# Fitting a nanobody to a prolyl isomerase

A site that mixes oily side chains with charged and polar groups poses a chemical problem: covering its hydrophobic surface can be favorable, but polar groups stripped of water need new partners. The target here, a peptidyl-prolyl cis-trans isomerase, presented such a mixture to a nanobody (VHH).

Target sequence: MSENTNPIATIETTKGQMTLELWKDIAPGTVNNFTKLANEKFYDGTCFHRIMAGFMIQGGDPQTKDQSLQDLWGTGGPGHTIKAEFNERPHVRGVISMARSASPDSAGSQFFICLDNASFLDGQYTAFGTLSSGDDVLVDIGNTPVESSNSGENSKPKERIEVTSIRVS

Starting nanobody: EVKLVESGGGLVQPGGSLRLSCAASGFTFVLLSFGWYRQTPGKQRDLVADINPLGRAKYGDSVKGRFTISRDNTKNTVYLQMNSLKPEDTAVYYCAAKHPFAEEGTYWGQGTQVTVSS

Folding the sequences together gives this model.
Amino acid sequence: MSENTNPIATIETTKGQMTLELWKDIAPGTVNNFTKLANEKFYDGTCFHRIMAGFMIQGGDPQTKDQSLQDLWGTGGPGHTIKAEFNERPHVRGVISMARSASPDSAGSQFFICLDNASFLDGQYTAFGTLSSGDDVLVDIGNTPVESSNSGENSKPKERIEVTSIRVS
Amino acid sequence: EVKLVESGGGLVQPGGSLRLSCAASGFTFVLLSFGWYRQTPGKQRDLVADINPLGRAKYGDSVKGRFTISRDNTKNTVYLQMNSLKPEDTAVYYCAAKHPFAEEGTYWGQGTQVTVSS
Repeated sequence: MSENTNPIATIETTKGQMTLELWKDIAPGTVNNFTKLANEKFYDGTCFHRIMAGFMIQGGDPQTKDQSLQDLWGTGGPGHTIKAEFNERPHVRGVISMARSASPDSAGSQFFICLDNASFLDGQYTAFGTLSSGDDVLVDIGNTPVESSNSGENSKPKERIEVTSIRVS
Repeated sequence: EVKLVESGGGLVQPGGSLRLSCAASGFTFVLLSFGWYRQTPGKQRDLVADINPLGRAKYGDSVKGRFTISRDNTKNTVYLQMNSLKPEDTAVYYCAAKHPFAEEGTYWGQGTQVTVSS
């Protein structure tokens, strides 16, 4: 009998390190896409560009590597989309899930990590893993002061929270 | 695509009240953040209030304590209760919505006129 062990993502940030267990058996296409992008250094130098206290932190836009593109942050991706892998895992604190536009099959590279229970997302977003260490880092990132974005949402971090690397093992 | 239809505007005396409504369709309502904006001729749209999917609200300084934004997930509707209205509140009021996880754009309604004069 072969052993199945879930991949572990290590996210290095300017606030510290977080590790996440990725649910390859539940969201295989999503986990494979995230793993490929991470290990190709696609996420290196991105930032968490959207933070909503008590809800989630969002990152994974390659355009966030470039401050001159700030008006476009949130619109970027890896040049392809992946199909939704909606599943029964609840969106609770520490769950990582794929951001997307209105179309279910529009996820690319952007992801979010829940800061609290967000059950209104269940079955409509691809949850693909959960925090296994670094909750103190998640707290610190989630408490970053924010200001209004151009859309009026109170979510633009007042300081840059850089993702220096993501590696999956 | 998100579609937004505002209603409830009109003419009201200073000190009066109005309740604006914004009916939303074309996306799962509970996932959206919403805002109310207002615009006078020749000026940019100003944020009046916003509300996130968790029901948490923020207000512009000039309307704090007088205006209340709310959302009703069963009716797919966002409201702006406007009390103690002043002539300075005269504007076209726009409902806006934002996708939960993409920053690429804002959806706008057509606007509803609010006029505060004696």

Each trial made one substitution in the working design, meaning the best design up to that point. All structures, and whether each substitution helped or hurt binding, were computed predictions that no experiment checked. Residues were numbered sequentially along each chain, not by an antibody scheme.

## Trial 1: P53T

Threonine replaced Pro53 in the nanobody's CDR2 loop. The starting design had no reliable placement on the target, so the proline's contacts were unknown. The predicted effect was negative, and proline stayed. The variant could not be placed either, leaving no contacts to explain the result.

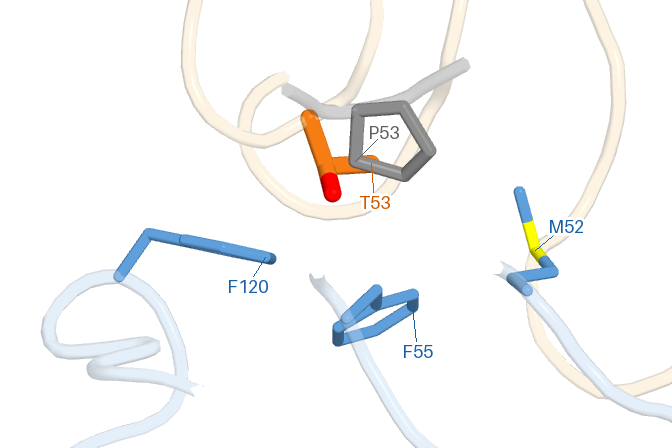
P53T, with the old side chain in gray, the new one in orange, and target Met52, Phe55 and Phe120 in blue. These views use one predicted model apiece and draw its polar contacts as dashes; some don't hold up in repeat predictions, and the text doesn't count them.

## Trial 2: L54S

Neighboring Leu54, also without assignable contacts, became a small, polar serine. The predicted effect was neutral, so leucine was retained. With both complexes uncertain, the tie said little about this position.

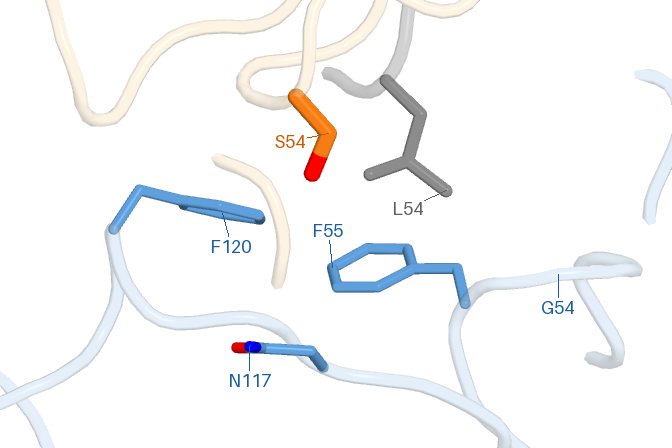
L54S alongside target Gly54, Phe55, Asn117 and Phe120.

## Trial 3: R56I

Isoleucine removed the positive charge of CDR2 Arg56, whose partners were likewise unknown. The prediction hardly moved, and arginine remained. A hydrophobic side chain here did not settle how the nanobody docked.

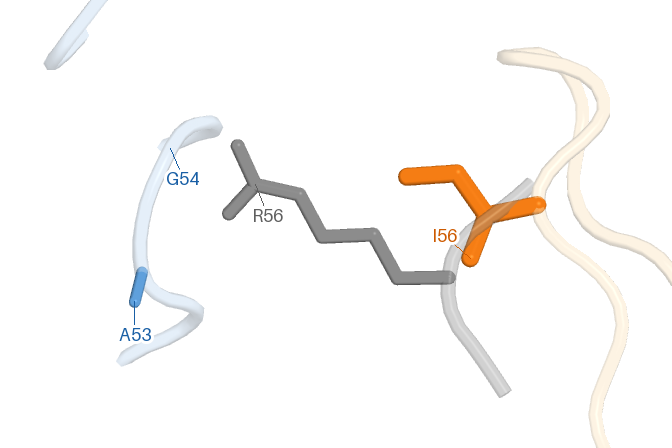
R56I with target Ala53 and Gly54.

## Trial 4: P100V

In CDR3, Pro100, which had no defined contacts, was changed to valine. The predicted effect was positive, and P100V entered the working design.

The nanobody now docked in a credible orientation, with Val100 resting against target Phe55 and its backbone hydrogen-bonded to target Arg50. Proline's ring restricts the backbone, so valine may have let the loop reach that arginine while keeping a nonpolar side chain beside the aromatic ring.

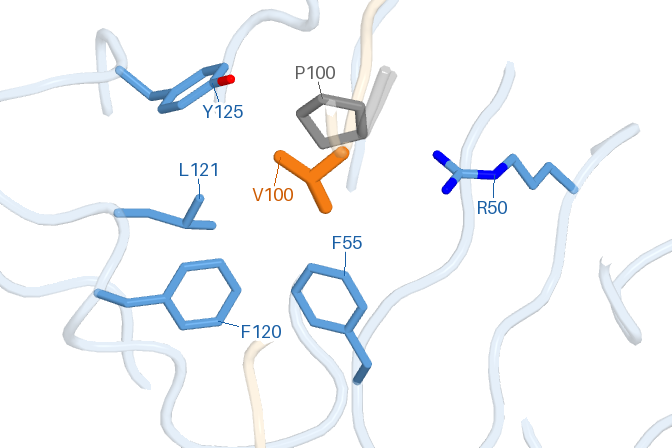
P100V among target Arg50, Phe55, Phe120, Leu121 and Tyr125.

## Trial 5: F101L

Leucine replaced CDR3 Phe101, which occupied a pocket formed by target Phe55, Met56, Gln58, Ala99, Phe112, Leu121 and Tyr125. This substitution had a neutral predicted effect and was not adopted.

Leucine kept these contacts except those with Gln58 and Ala99, and its backbone hydrogen-bonded to target Arg50. Elsewhere in the nanobody, Glu103 came against that arginine, while Leu54, Arg56 and His99 lost some packing. The pocket apparently accepted a hydrophobic occupant without an aromatic ring.

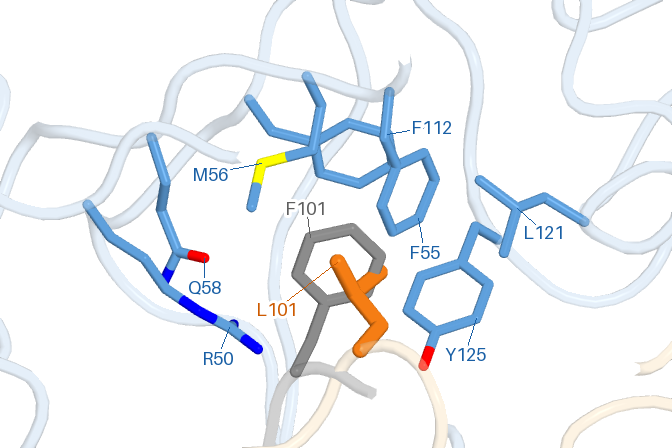
F101L with target residues including Arg50, Met56, Phe112, Leu121 and Tyr125.

## Trial 6: K98S

Lys98 of CDR3, which lay against target Ser151 and hydrogen-bonded to it, was shortened to serine. A negative predicted effect left lysine in place. The complex became uncertain, perhaps because serine could not span the same distance or support the loop in the same way.

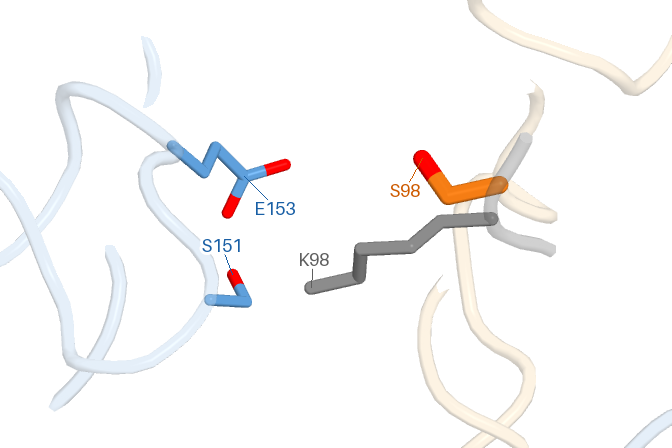
K98S with target Ser151 and Glu153.

## Trial 7: L54H

Histidine was tried at CDR2 Leu54, which by now touched target Phe55 and Phe120. The predicted effect was negative, and the substitution was discarded.

No dependable binding geometry emerged. A polar imidazole may have suited this aromatic patch less well than leucine. Polar serine had been neutral here, but in a design with no well-defined interface to lose.

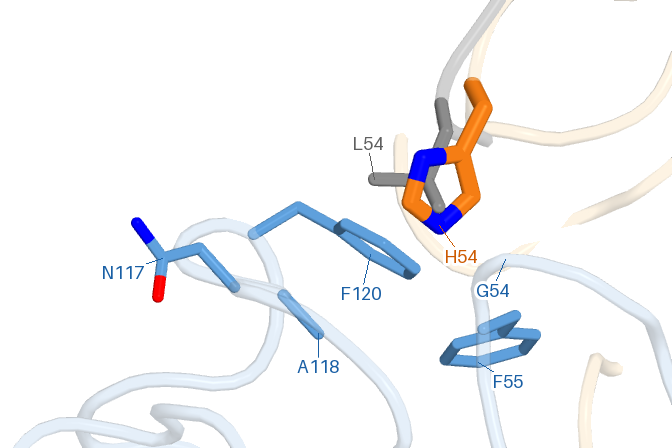
L54H beside target Gly54, Phe55, Asn117, Ala118 and Phe120.

## Trial 8: F27D

Phe27 in CDR1, in contact with target Ala102, became aspartate. The predicted effect was negligible, and the working design kept phenylalanine.

Aspartate only grazed that alanine, and nanobody His99 lost its contact with it. Tolerance of so different a side chain suggested a peripheral position where a charge could remain in water.

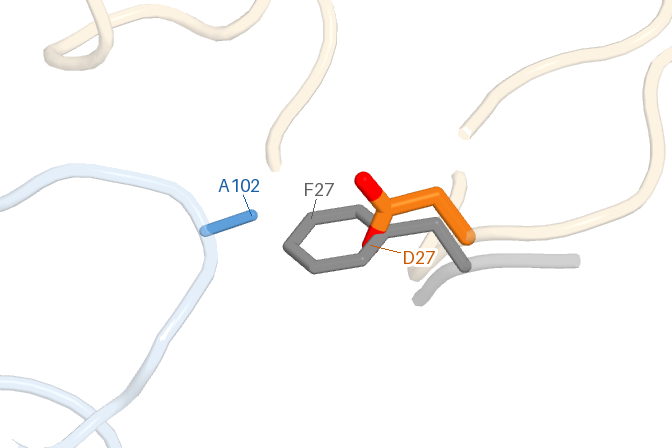
F27D with target Ala102.

## Trial 9: L31G

Glycine replaced CDR1 Leu31, which leaned on target Phe120, Gln124 and Tyr125. Here the predicted effect was negative, so leucine stayed. The variant's position on the target was unresolved. Lost hydrophobic contact and greater backbone flexibility were both plausible causes.

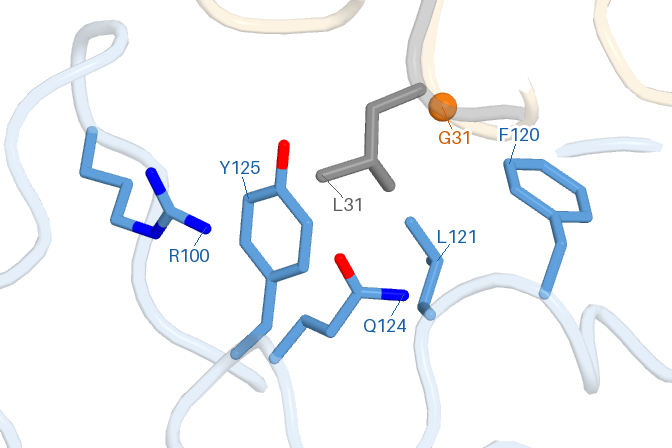
L31G with target Arg100, Phe120, Leu121, Gln124 and Tyr125.

## Trial 10: V100D

Aspartate replaced CDR3 Val100, which touched target Phe55 and made a backbone hydrogen bond to target Arg50. The predicted effect was strongly negative, and valine was kept.

The nanobody no longer docked reliably. Although the nearby arginine might seem to invite an acid, its bond had been to the backbone. The side chain faced an aromatic surface, where burying a carboxylate was probably costly.

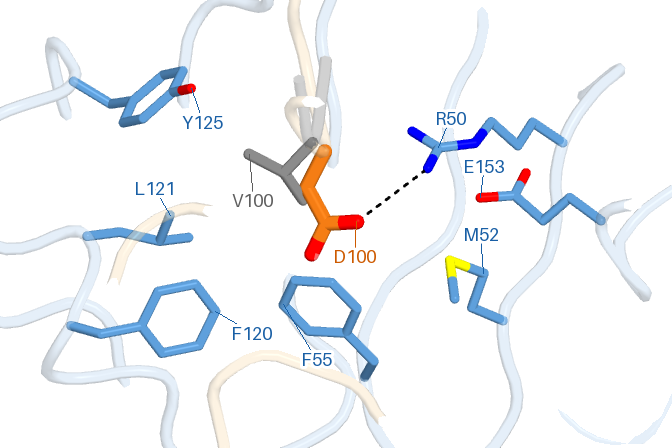
V100D with target residues including Arg50, Met52, Phe55, Leu121 and Glu153.

## Trial 11: A102W

The nanobody's own Ala102, in CDR3, was enlarged to tryptophan. The alanine had touched target Ser101 and shared a backbone-to-backbone hydrogen bond with target Arg100. The substitution had a negative predicted effect and was dropped. No trustworthy complex resulted, possibly because the closely approaching backbones left too little room for an indole ring.

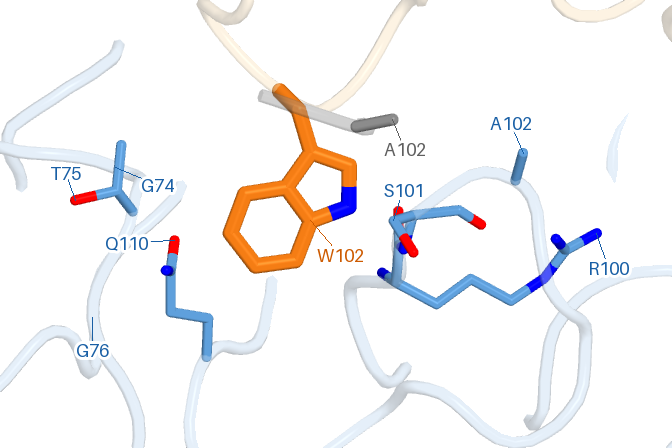
A102W with target residues including Thr75, Arg100, Ser101 and Gln110.

## Trial 12: G105E

Glutamate replaced Gly105, a CDR3 residue with no persistent target contact. The predicted effect was positive, and G105E was carried forward with P100V.

Glu105 made no lasting contact either, but other interactions shifted. Nanobody Lys58 and Lys98 gained hydrogen bonds to the backbones of target Gly152 and Ser151, respectively, and nanobody Glu103 gained one to Ser151. Meanwhile, nanobody Arg56 lost its salt bridge to target Asp116, nanobody Ala102 its backbone bond to target Arg100, and Glu103 its contact with target Gly74. The benefit was presumably indirect, perhaps through a reshaped or less flexible loop, but the contacts did not establish a cause.

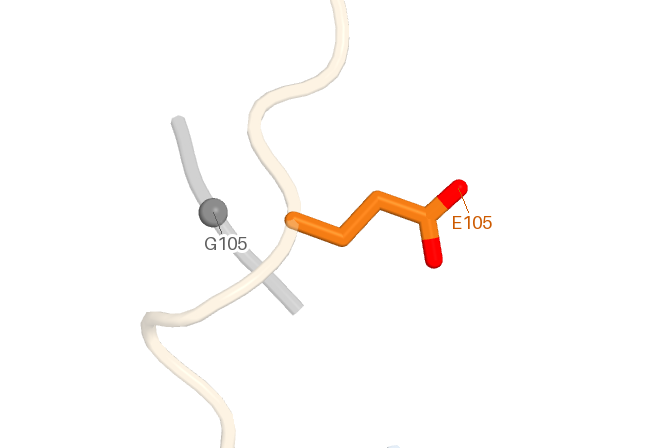
G105E, with no target residue near enough to be drawn.

## Trial 13: P53V

CDR2 Pro53, now lying against target Phe120, was changed to valine. The predicted effect was large and positive, and P53V joined the working design.

Valine kept that contact and also reached target Phe55, probably covering the aromatic patch more fully. Similarly shaped threonine had fared worse than proline, perhaps because it carries a hydroxyl where valine has a methyl. However, that trial preceded P100V and G105E, so the comparison did not isolate side-chain chemistry.

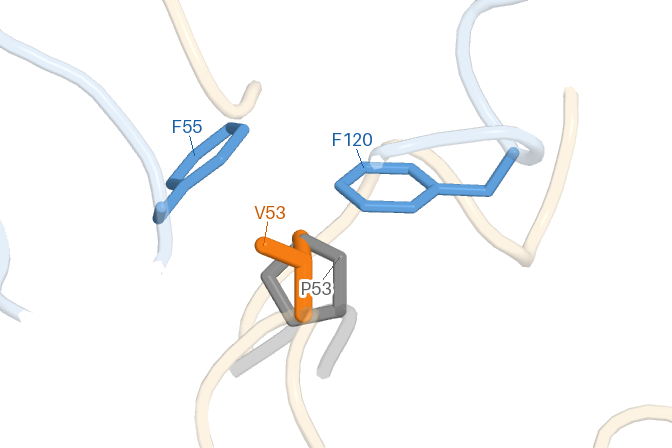
P53V beside target Phe55 and Phe120.

## Trial 14: E104N

Glu104 of CDR3, which had no consistent partner on the target, became asparagine. With a neutral predicted effect, the substitution was left out. Asparagine touched target Thr75, and nanobody Glu103 gained packing against target Arg50, but these added contacts brought no clear gain in predicted binding.

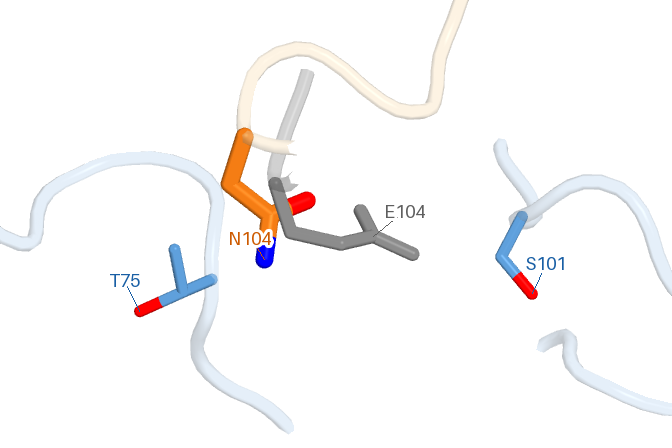
E104N with target Thr75 and Ser101.

## Trial 15: F101Y

Tyrosine added a hydroxyl to CDR3 Phe101, then enclosed by target Met56, Gln58, Ala99, Phe112, Leu121 and Tyr125. The predicted effect was strongly negative, and phenylalanine remained.

The ring instead lay against target Arg100, Ser101, Ala102 and Tyr125, with the tyrosine hydrogen-bonded to that alanine's backbone. Nanobody Lys98 gained contact with target Ser151, but nanobody Ala102 lost target Ser101, and nanobody Glu103 lost its salt bridge to target Arg50. The largely hydrophobic pocket, which had accepted leucine, probably could not accommodate the hydroxyl's polarity or extra length.

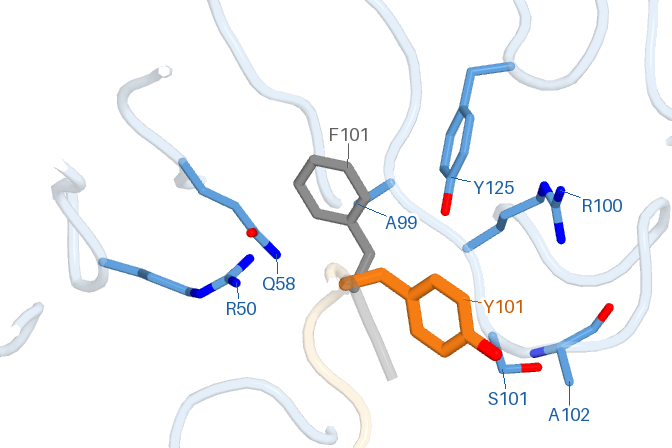
F101Y with target Arg50, Gln58, Ala99, Arg100, Ser101, Ala102 and Tyr125.

## The final design and what the target favored

The best design combined P53V/P100V/G105E. It was predicted to bind far better than the start and had a confidently modelled interface.

Final sequence: EVKLVESGGGLVQPGGSLRLSCAASGFTFVLLSFGWYRQTPGKQRDLVADINVLGRAKYGDSVKGRFTISRDNTKNTVYLQMNSLKPEDTAVYYCAAKHVFAEEETYWGQGTQVTVSS

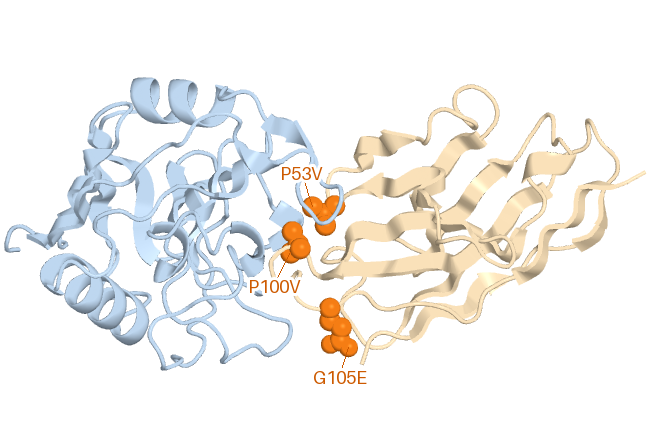
The whole final complex, with the target in pale blue, the nanobody in pale orange and the side chains that differ from the start as orange spheres.

The predictions favored a hydrophobic center. Nanobody position 101 needed a nonpolar side chain, phenylalanine or leucine, in the pocket around target Met56, Phe112 and Leu121. Valines at 53 and 100 and leucines at 31 and 54 covered the adjoining aromatic surface of target Phe55, Phe120 and Tyr125.

Polar contacts surrounded this center. Target Arg50 engaged the nanobody's Val100 backbone and Glu103 side chain, while nanobody Arg56 and Lys58 hydrogen-bonded to the target backbone. Within CDR3, the predictions preferred lysine to serine at 98 and glutamate to glycine at 105, although neither was among the final contacts. Positions 27 and 104 tolerated the substitutions tried.

The predictions argued against adding polarity or charge at nanobody positions 53, 54, 100 and 101, removing the side chain at 31, or placing a bulky residue at 102.